# An antibody Fv against the helical face of ribosomal protein uL29

A single phenylalanine stood out at this site, the only aromatic residue on a mostly helical surface rich in charged side chains and alanines. The target was large ribosomal subunit protein uL29 from Bacteroidota.

Target sequence: MKNSEIQALSESEIIERIAAEQEKLTKLRFAHAISPIENPNRISETRKLIARLKTFLTAKQLAK

Starting Fv: VH: QVQLVQSGAEVKKPGSSVKVSCKASGGSLSKYTVSWVRQAPGQGLEYLGEVDVRYGTANYNKKFKGRVTITADKSTSTAYMELSSLRSEDTAVYYCAREGDYTSGDGGPMAYWGQGTMVTVSS VL: DVVMTQSPLSLPVTLGQPASISCRSSQSFVSPEGILYINWFQQRPGQSPRRLIYKGSNRASGVPDRFSGSGSGTDFTLKISRVEAEDVGVYYCMQDLVLPYTFGQGTKLEIK

Here is the predicted structure of the unmutated complex.
Amino acid sequence: MKNSEIQALSESEIIERIAAEQEKLTKLRFAHAISPIENPNRISETRKLIARLKTFLTAKQLAK
Amino acid sequence: QVQLVQSGAEVKKPGSSVKVSCKASGGSLSKYTVSWVRQAPGQGLEYLGEVDVRYGTANYNKKFKGRVTITADKSTSTAYMELSSLRSEDTAVYYCAREGDYTSGDGGPMAYWGQGTMVTVSS
Amino acid sequence: DVVMTQSPLSLPVTLGQPASISCRSSQSFVSPEGILYINWFQQRPGQSPRRLIYKGSNRASGVPDRFSGSGSGTDFTLKISRVEAEDVGVYYCMQDLVLPYTFGQGTKLEIK
């Protein structure tokens, strides 16, 4: 997901997206611990996206 | 509420391919995983694979040995499943299903289902 | 692949009585955080599957509270407190932790 796409999201949409990505990350970590994933980059990509979403969320909250 | 509308029934010969479409309305596919599941007549449900539309990455049930390809087009909110080298045992109803929304309490896989697409493989 | 075994495969029930469907997995689907990666689906005759339960015990939107899910370790249960005529159909459990996702064989619920 590109930064321009995140910037177009509303505050509530960003909050929803963070919740979804955090649940996916929890699942990926547990699944990997039991049975390694063929695409291990999904864990790293998901973690990085969460960090970017939180940065944009903070920016929108401060602009209020 | 998101609705998934699938393409119409298909009759195919052995050895050919079929491509089933799954279009979202009243919602989007762009940030969700879309799964494909089939059901042979009188049988249970069988997972084919999925595409994470956000990343464009797919995972497949290895039982199909590379015969299945699952893709998505964000701009049209449409997912596709293509099954090649068709056999008579591939005769089934094919369903698409979208992941739910985690903040609304409907999170997790296969929250919304398409109406199904009958694919009949006969000589 | 993870094997999901349902019992019973056929479940005749008297209207208004409780019903219970079991699903056993070949491996655990309970995370250290206590999350159950087990889902339950209902397929009424002639219809697409409908998600009833996700994360082991969470009812999907619009699902009546007479449906409940529970479980631990490798043993999971779907309960219907009072069976109604509209509950006729086939019920499937599914694990969504390890790819490929796998379903149980289905349990056909019928009214006696």

Nothing here was measured: all structures and binding effects came from a structure prediction model. Binder residues carry a VH or VL label, and unlabelled residues belong to the target. Numbering runs sequentially along each chain rather than following an antibody scheme. Each trial was built on, and compared with, the best design up to that point, called the parent.

## CDR-H1 and the helix from Glu16 to Lys27

Trial 1 made VH p.Lys31Ile in CDR-H1, where the lysine had rested against Arg17. Computationally, the variant bound more favorably than the parent, and it was carried forward. The isoleucine contacted Leu9, Glu13 and Glu16 and formed a backbone hydrogen bond to Arg17. VH Tyr102 and VH Thr103 also gained backbone hydrogen bonds to Glu16. Removing a positive charge beside an arginine, while offering Leu9 a hydrophobic partner, probably let both loops settle closer.

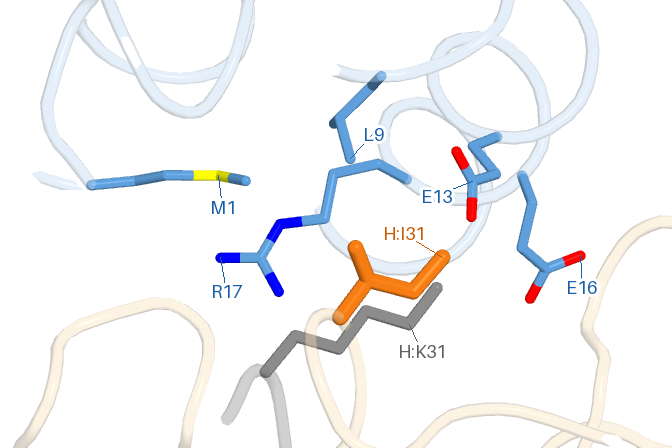
VH p.Lys31Ile, with the old side chain in gray, the new one in orange, and target Met1, Leu9, Glu13, Glu16 and Arg17 in blue. Only one of the repeated predictions is pictured each time, with dashes for its possible hydrogen bonds; the discussion ignores those that don't recur across predictions.

Trial 2 combined VL p.Lys55Val + p.Tyr101Pro. The CDR-L2 lysine had formed a salt bridge with Glu23, and the CDR-L3 tyrosine a hydrogen bond to Lys27. In this binder, the pair sharply reduced predicted binding and was dropped. The variant could not be placed reliably on the target, so its contacts were unknown. Losing both polar anchors was a plausible cause, as was strain from the proline.

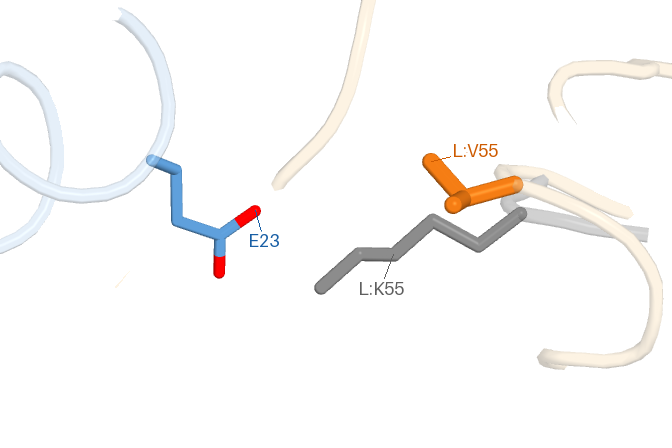
VL p.Lys55Val beside Glu23, with the variant laid onto the parent's pose.

Trial 3 made VH p.Tyr102Met in CDR-H3. The tyrosine had covered Ala19, Ala20 and Glu23, with a backbone hydrogen bond to Glu16. Predicted binding went down, and the parent stayed. Methionine kept the hydrogen bond and still reached Ala20 and Glu23, but not Ala19. Alanines leave a shallow patch on a helix, which a broad ring probably covered better than a flexible chain.

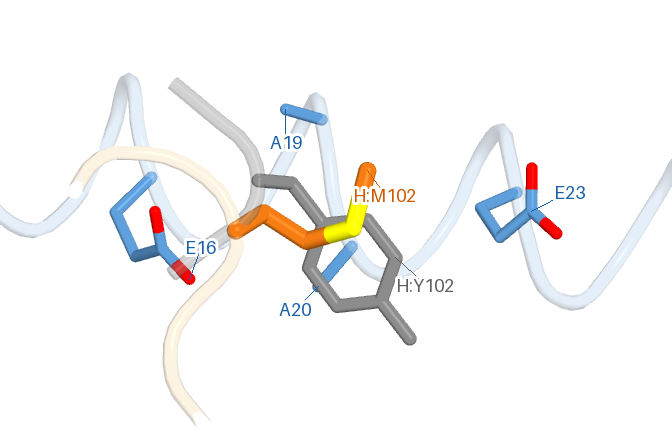
VH p.Tyr102Met with Glu16, Ala19, Ala20 and Glu23.

Trial 4 combined VH p.Tyr102Met + VL p.Tyr101Pro, replacing both the ring over the alanines and the tyrosine bonded to Lys27. Computationally, this binder compared unfavorably with the parent and was set aside. The methionine reached Ala19 this time and VH Glu99 paired with Arg17, but the proline made no lasting contact. The setback was milder than in trial 2, hinting that the loss of VL Lys55 had mattered there, although it was never tested alone.

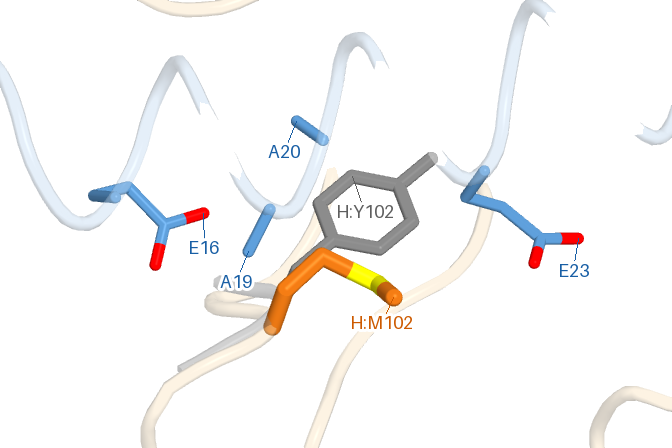
VH p.Tyr102Met in the double substitution, with Glu16, Ala19, Ala20 and Glu23.

## The CDR-L1 and CDR-H1 flanks

Trial 5 made VL p.Tyr37Lys in CDR-L1, where the ring had lain against Lys27 and Phe30. The substitution reduced modelled binding and was not kept. The lysine found no stable partner and the pose shifted. VH Tyr32 gained a hydrogen bond to Glu16, but VH Ile31 lost part of its hold and framework residue VH Lys74 lost its salt bridge to Glu5. Repulsion from Lys27 may have displaced the Fv.

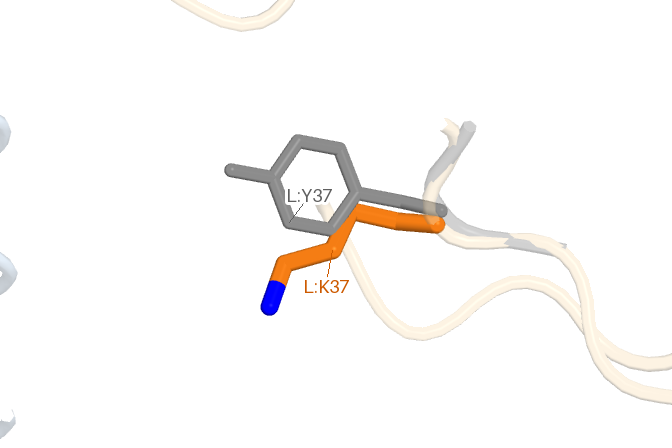
VL p.Tyr37Lys, with the parent laid onto the new pose and no target residue close enough to draw.

Trial 6 made VH p.Ser28Thr at a CDR-H1 position with no consistent target contact. Predicted binding stayed put, and so did the parent. Threonine was equally unengaged, so its extra methyl group presumably had nothing to press against. Elsewhere, VH Asp52 drew near the like-charged Glu21.

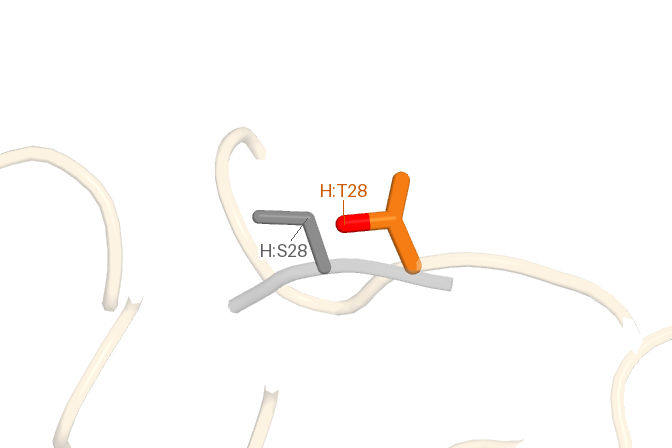
VH p.Ser28Thr, with no target residue near enough to show.

Trial 7 combined VH p.Asp101Tyr + VL p.Tyr37Asn. The CDR-H3 aspartate had sat near the negative charge of Glu16, and the tyrosine against Lys27 and Phe30. Computationally, the variant bound comparably to the parent, which was retained. Both new side chains only grazed those neighbors, while VH Tyr32 gained a hydrogen bond to Glu16. Relief of repulsion may have offset lost packing, or neither change mattered much.

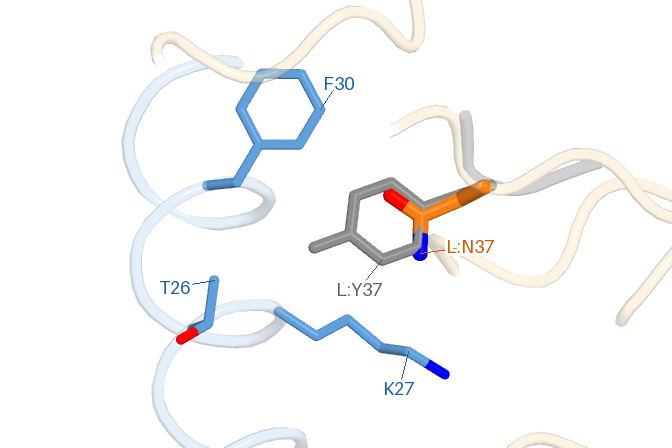
VL p.Tyr37Asn with Thr26, Lys27 and Phe30.

## CDR-H2 and Arg17

Trial 8 combined VH p.Arg54His + p.Asp101Ser. The CDR-H2 arginine had bridged to Glu21 while lying against Arg17 and near Lys24, and the aspartate had been next to Glu16. The pair did not appreciably alter predicted binding and was not adopted. Histidine contacted Met1, Glu5 and Leu9, with a hydrogen bond to the Glu5 backbone, and serine bonded to Glu16. These gains perhaps only repaid the lost salt bridge.

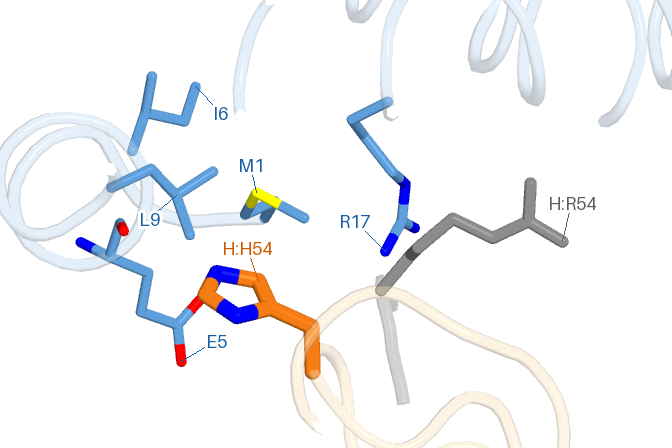
VH p.Arg54His with Met1, Glu5, Ile6, Leu9 and Arg17, the parent laid onto the new pose.

Trial 9 made VH p.Arg54Asp, reversing the charge that had sat among Arg17, Glu21 and Lys24. Expected binding held level, leaving the parent in place. The aspartate formed a salt bridge with Arg17, but the bridge to Glu21 was gone, and VH Ile31 lost its Glu13 contact and its bond to Arg17. On such a mixed patch, either charge probably brought costs along with benefits.

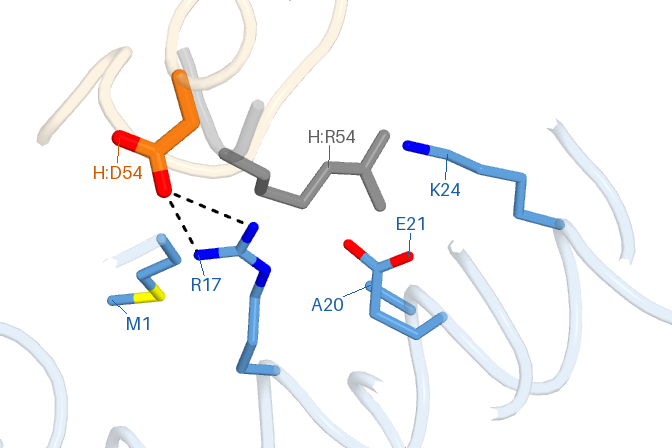
VH p.Arg54Asp with Met1, Arg17, Ala20, Glu21 and Lys24.

## Around Glu23, Lys24 and Lys27

Trial 10 combined VL p.Ile35Thr + p.Tyr101Glu. The CDR-L1 isoleucine had brushed Thr26, and the tyrosine had hydrogen-bonded to Lys27. Computationally, this binder bound less favorably than the parent and was discarded. Neither new residue held a target contact. Glutamate might seem a natural partner for Lys27, but it may have fallen short, or been repelled by VL Asp96, which already paired with that lysine. The two substitutions' effects could not be separated.

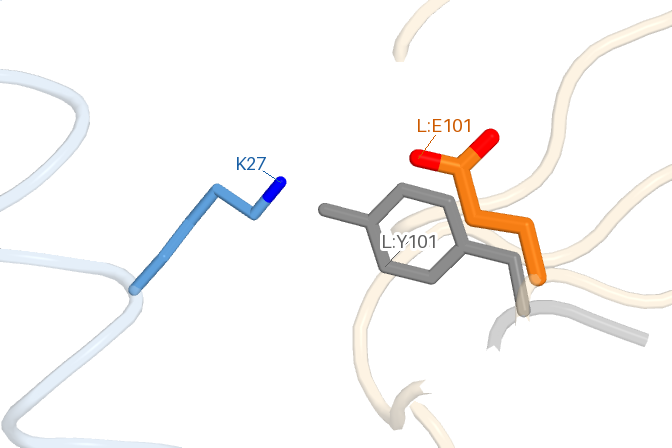
VL p.Tyr101Glu with Lys27.

Trial 11 made VH p.Tyr102Arg, replacing the ring over Ala19, Ala20 and Glu23. In this binder, arginine lowered predicted binding, so tyrosine remained. The new side chain touched both alanines and formed salt bridges with Glu16 and Glu23. However, VH Ile31 lost its bond to Arg17, and VL Leu97 came away from Ala31. Exposed salt bridges often barely repay the cost of shedding water, and these apparently could not replace the ring's fit.

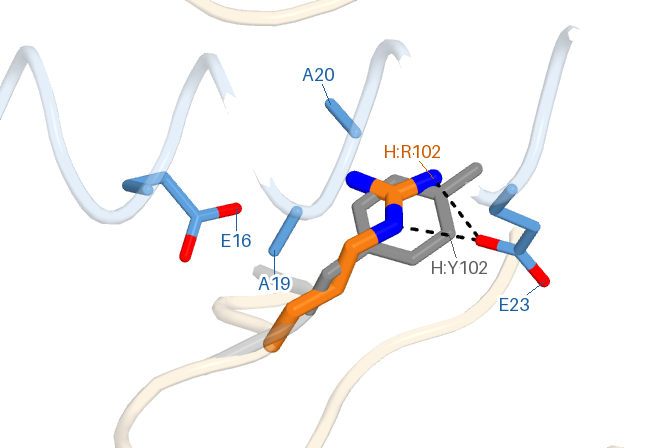
VH p.Tyr102Arg with Glu16, Ala19, Ala20 and Glu23.

Trial 12 combined VH p.Thr33Asp + VL p.Tyr37Phe. The CDR-H1 threonine had lacked a regular partner, while the tyrosine had leaned on Lys27 and Phe30. Predicted binding went up, and both substitutions entered the parent. The aspartate formed a salt bridge with Lys24, and phenylalanine preserved the ring contacts. VH Arg54 also reached Leu49, VH Tyr55 reached Glu45, and VH Glu99 paired with Arg17. Better charge pairing was a plausible explanation, but removing the hydroxyl could also have contributed.

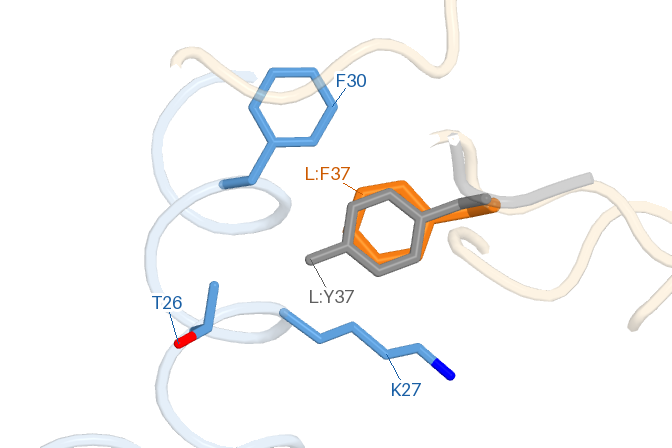
VL p.Tyr37Phe with Thr26, Lys27 and Phe30.

Trial 13 made VL p.Leu99Ser in CDR-L3, where the leucine had no persistent target contact. Computationally, the variant bound far less favorably than the parent and was rejected. Serine made no contact either, so local contacts did not explain the drop. Farther off, VH Ile31 lost its bond to Arg17, and VH Arg54 gave up its Met1 hydrogen bond and Leu49 contact to lie against Arg17. The leucine may have supported the loop or the pairing of VH with VL.

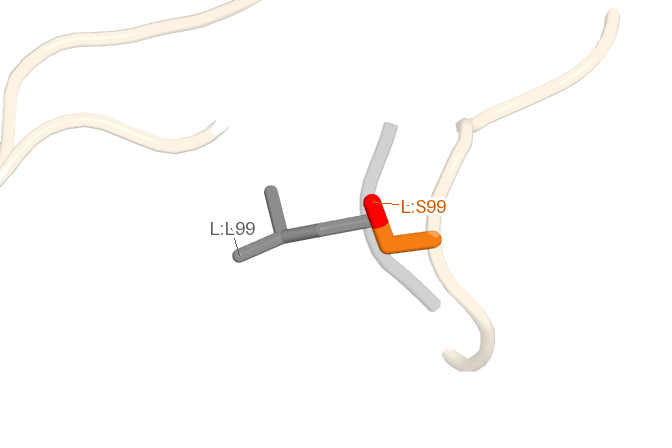
VL p.Leu99Ser, with no target residue within drawing range.

## The VH loops from Met1 to Glu23

Trial 14 combined VH p.Arg54Leu + p.Glu99Gln. In this parent, the arginine had bridged to Glu21, touched Leu49 and hydrogen-bonded to Met1 and Thr46, close to the like-charged Arg42. The CDR-H3 glutamate had bridged to Arg17 and Lys24. Together, the substitutions boosted predicted binding and were carried forward.

Leucine nestled against Met1, Leu9 and Arg17, while glutamine only skimmed Ala20. VH Ser30 gained a hydrogen bond to Glu13, and VH Asp52 now paired with Arg17, though it also approached Glu21. VH Asp33 lost its bridge to Lys24, and VH Tyr55 left Glu45. Hydrophobic packing and the rearranged polar contacts apparently outweighed the lost salt bridges, but neither substitution could be credited alone.

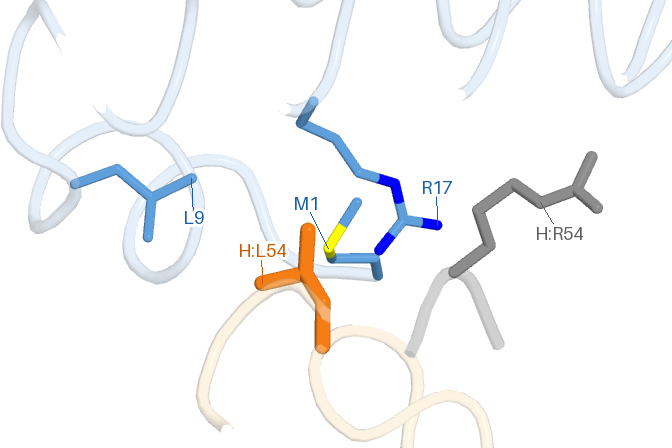
VH p.Arg54Leu with Met1, Leu9 and Arg17, the parent laid onto the new pose.

Trial 15 combined VH p.Leu54His + p.Tyr102Phe. The leucine had contacted Met1, Leu9 and Arg17, and the tyrosine had covered the alanine patch and Glu23. Modelled binding fell, and the parent stood. Histidine touched Met1, Glu5 and Leu9 but not Arg17, while phenylalanine kept the tyrosine's contacts. VH Ser30 and VH Ile31 lost their hydrogen bonds to the target. That suggested a disturbance around the histidine, without excluding a role for the missing hydroxyl.

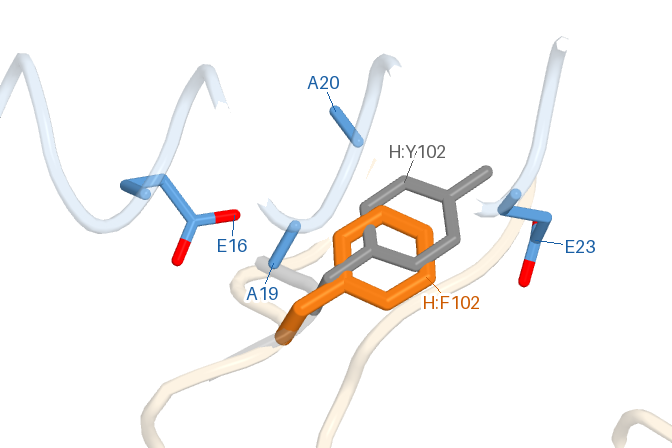
VH p.Tyr102Phe with Glu16, Ala19, Ala20 and Glu23.

Trial 16 made VH p.Tyr32Leu in CDR-H1, where the ring had pressed against Glu16. Computationally, this binder bound much less favorably than the parent and went no further. Leucine still touched Glu16, VH Leu54 lost Arg17, and VH Tyr55 gained a hydrogen bond to the Met1 backbone. These modest changes hardly accounted for so large a loss. The ring possibly braced the neighboring loops.

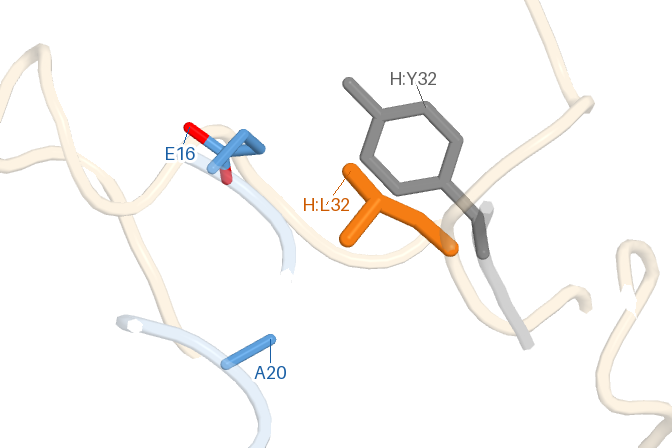
VH p.Tyr32Leu with Glu16 and Ala20.

## CDR-L1 and Phe30

Trial 17 combined VL p.Ser28Tyr + p.Phe37Asn. The serine had just reached Ile34, and the phenylalanine had rested on Lys27 and Phe30. The pair left predicted binding essentially unchanged and was not kept. Tyrosine still only brushed Ile34, and asparagine made glancing contact with Lys27 and Phe30. Together with trial 7, this suggested that a ring at VL position 37 was dispensable, although a second substitution could have compensated each time.

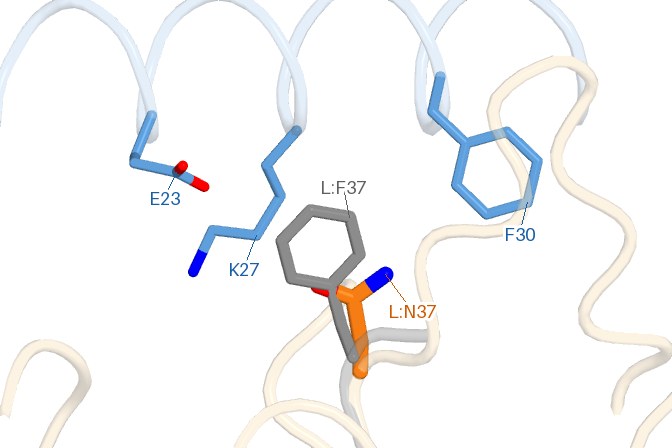
VL p.Phe37Asn with Glu23, Lys27 and Phe30.

Trial 18 made VL p.Ser31Thr, where the serine had sat against Phe30. Computed binding stayed about the same, and the parent was retained. Threonine made the same contact, so its added methyl group seemed to be tolerated without adding useful packing.

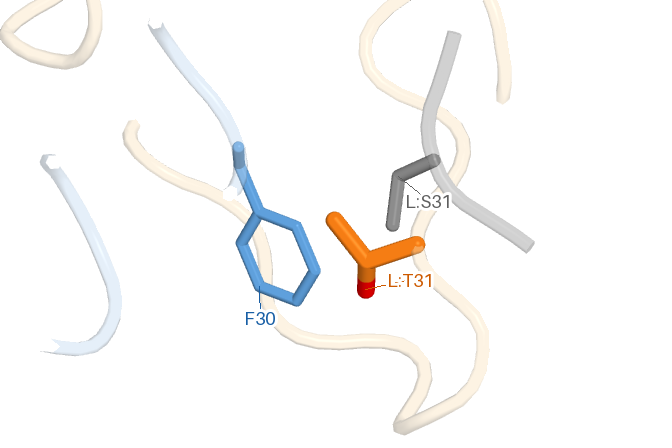
VL p.Ser31Thr with Phe30.

## The whole interface

The best design came from trial 14 and carried VH p.Lys31Ile + p.Thr33Asp + p.Arg54Leu + p.Glu99Gln together with VL p.Tyr37Phe. It was predicted to bind far better than the starting Fv, with moderate confidence in the modelled interface.

Final Fv: VH: QVQLVQSGAEVKKPGSSVKVSCKASGGSLSIYDVSWVRQAPGQGLEYLGEVDVLYGTANYNKKFKGRVTITADKSTSTAYMELSSLRSEDTAVYYCARQGDYTSGDGGPMAYWGQGTMVTVSS VL: DVVMTQSPLSLPVTLGQPASISCRSSQSFVSPEGILFINWFQQRPGQSPRRLIYKGSNRASGVPDRFSGSGSGTDFTLKISRVEAEDVGVYYCMQDLVLPYTFGQGTKLEIK

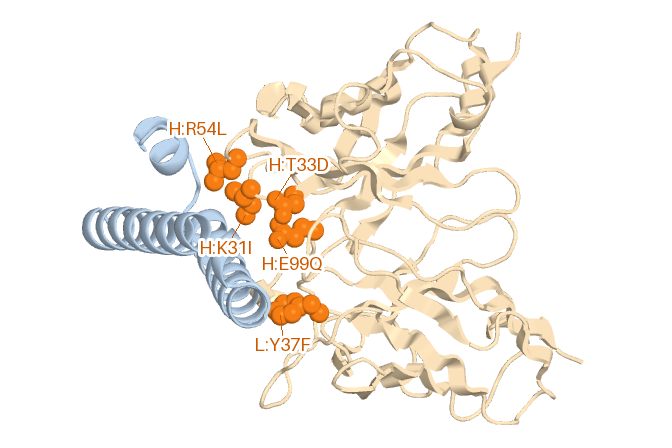
The whole final complex, with the target in pale blue, the binder in pale orange, and side chains that differ from the start as orange spheres.

The predictions favored hydrophobic side chains at VH positions 31 and 54, facing the patch formed by Met1, Leu9 and Arg17. The evidence was cleanest for VH Ile31, since the other retained substitutions arrived in pairs. They also favored tyrosine at VH position 102, with its ring over Ala19 and Ala20 and backbone hydrogen bonds tying CDR-H3 to Glu16. VH Tyr32 and VL Leu99 were worth preserving despite little or no direct contact.

Around that core, the favored design met target charges with VH Asp52 at Arg17, VH Lys74 at Glu5, VL Lys55 at Glu23, and VL Asp96 and VL Tyr101 at Lys27. Most of those roles rested on modelled contacts rather than isolated substitutions. Phe30 was flanked by VL Ser31, VL Phe37 and VL Leu97, and neutral replacements appeared acceptable at the first two.

The predictions argued against lysine at VH position 31 or VL position 37, methionine or arginine at VH position 102, and trimming VH Tyr32 or VL Leu99. Every variant lacking VL Tyr101 also fared worse, though each carried another substitution. Even on this highly charged target, they favored close packing and preserved backbone hydrogen bonds over simply adding salt bridges.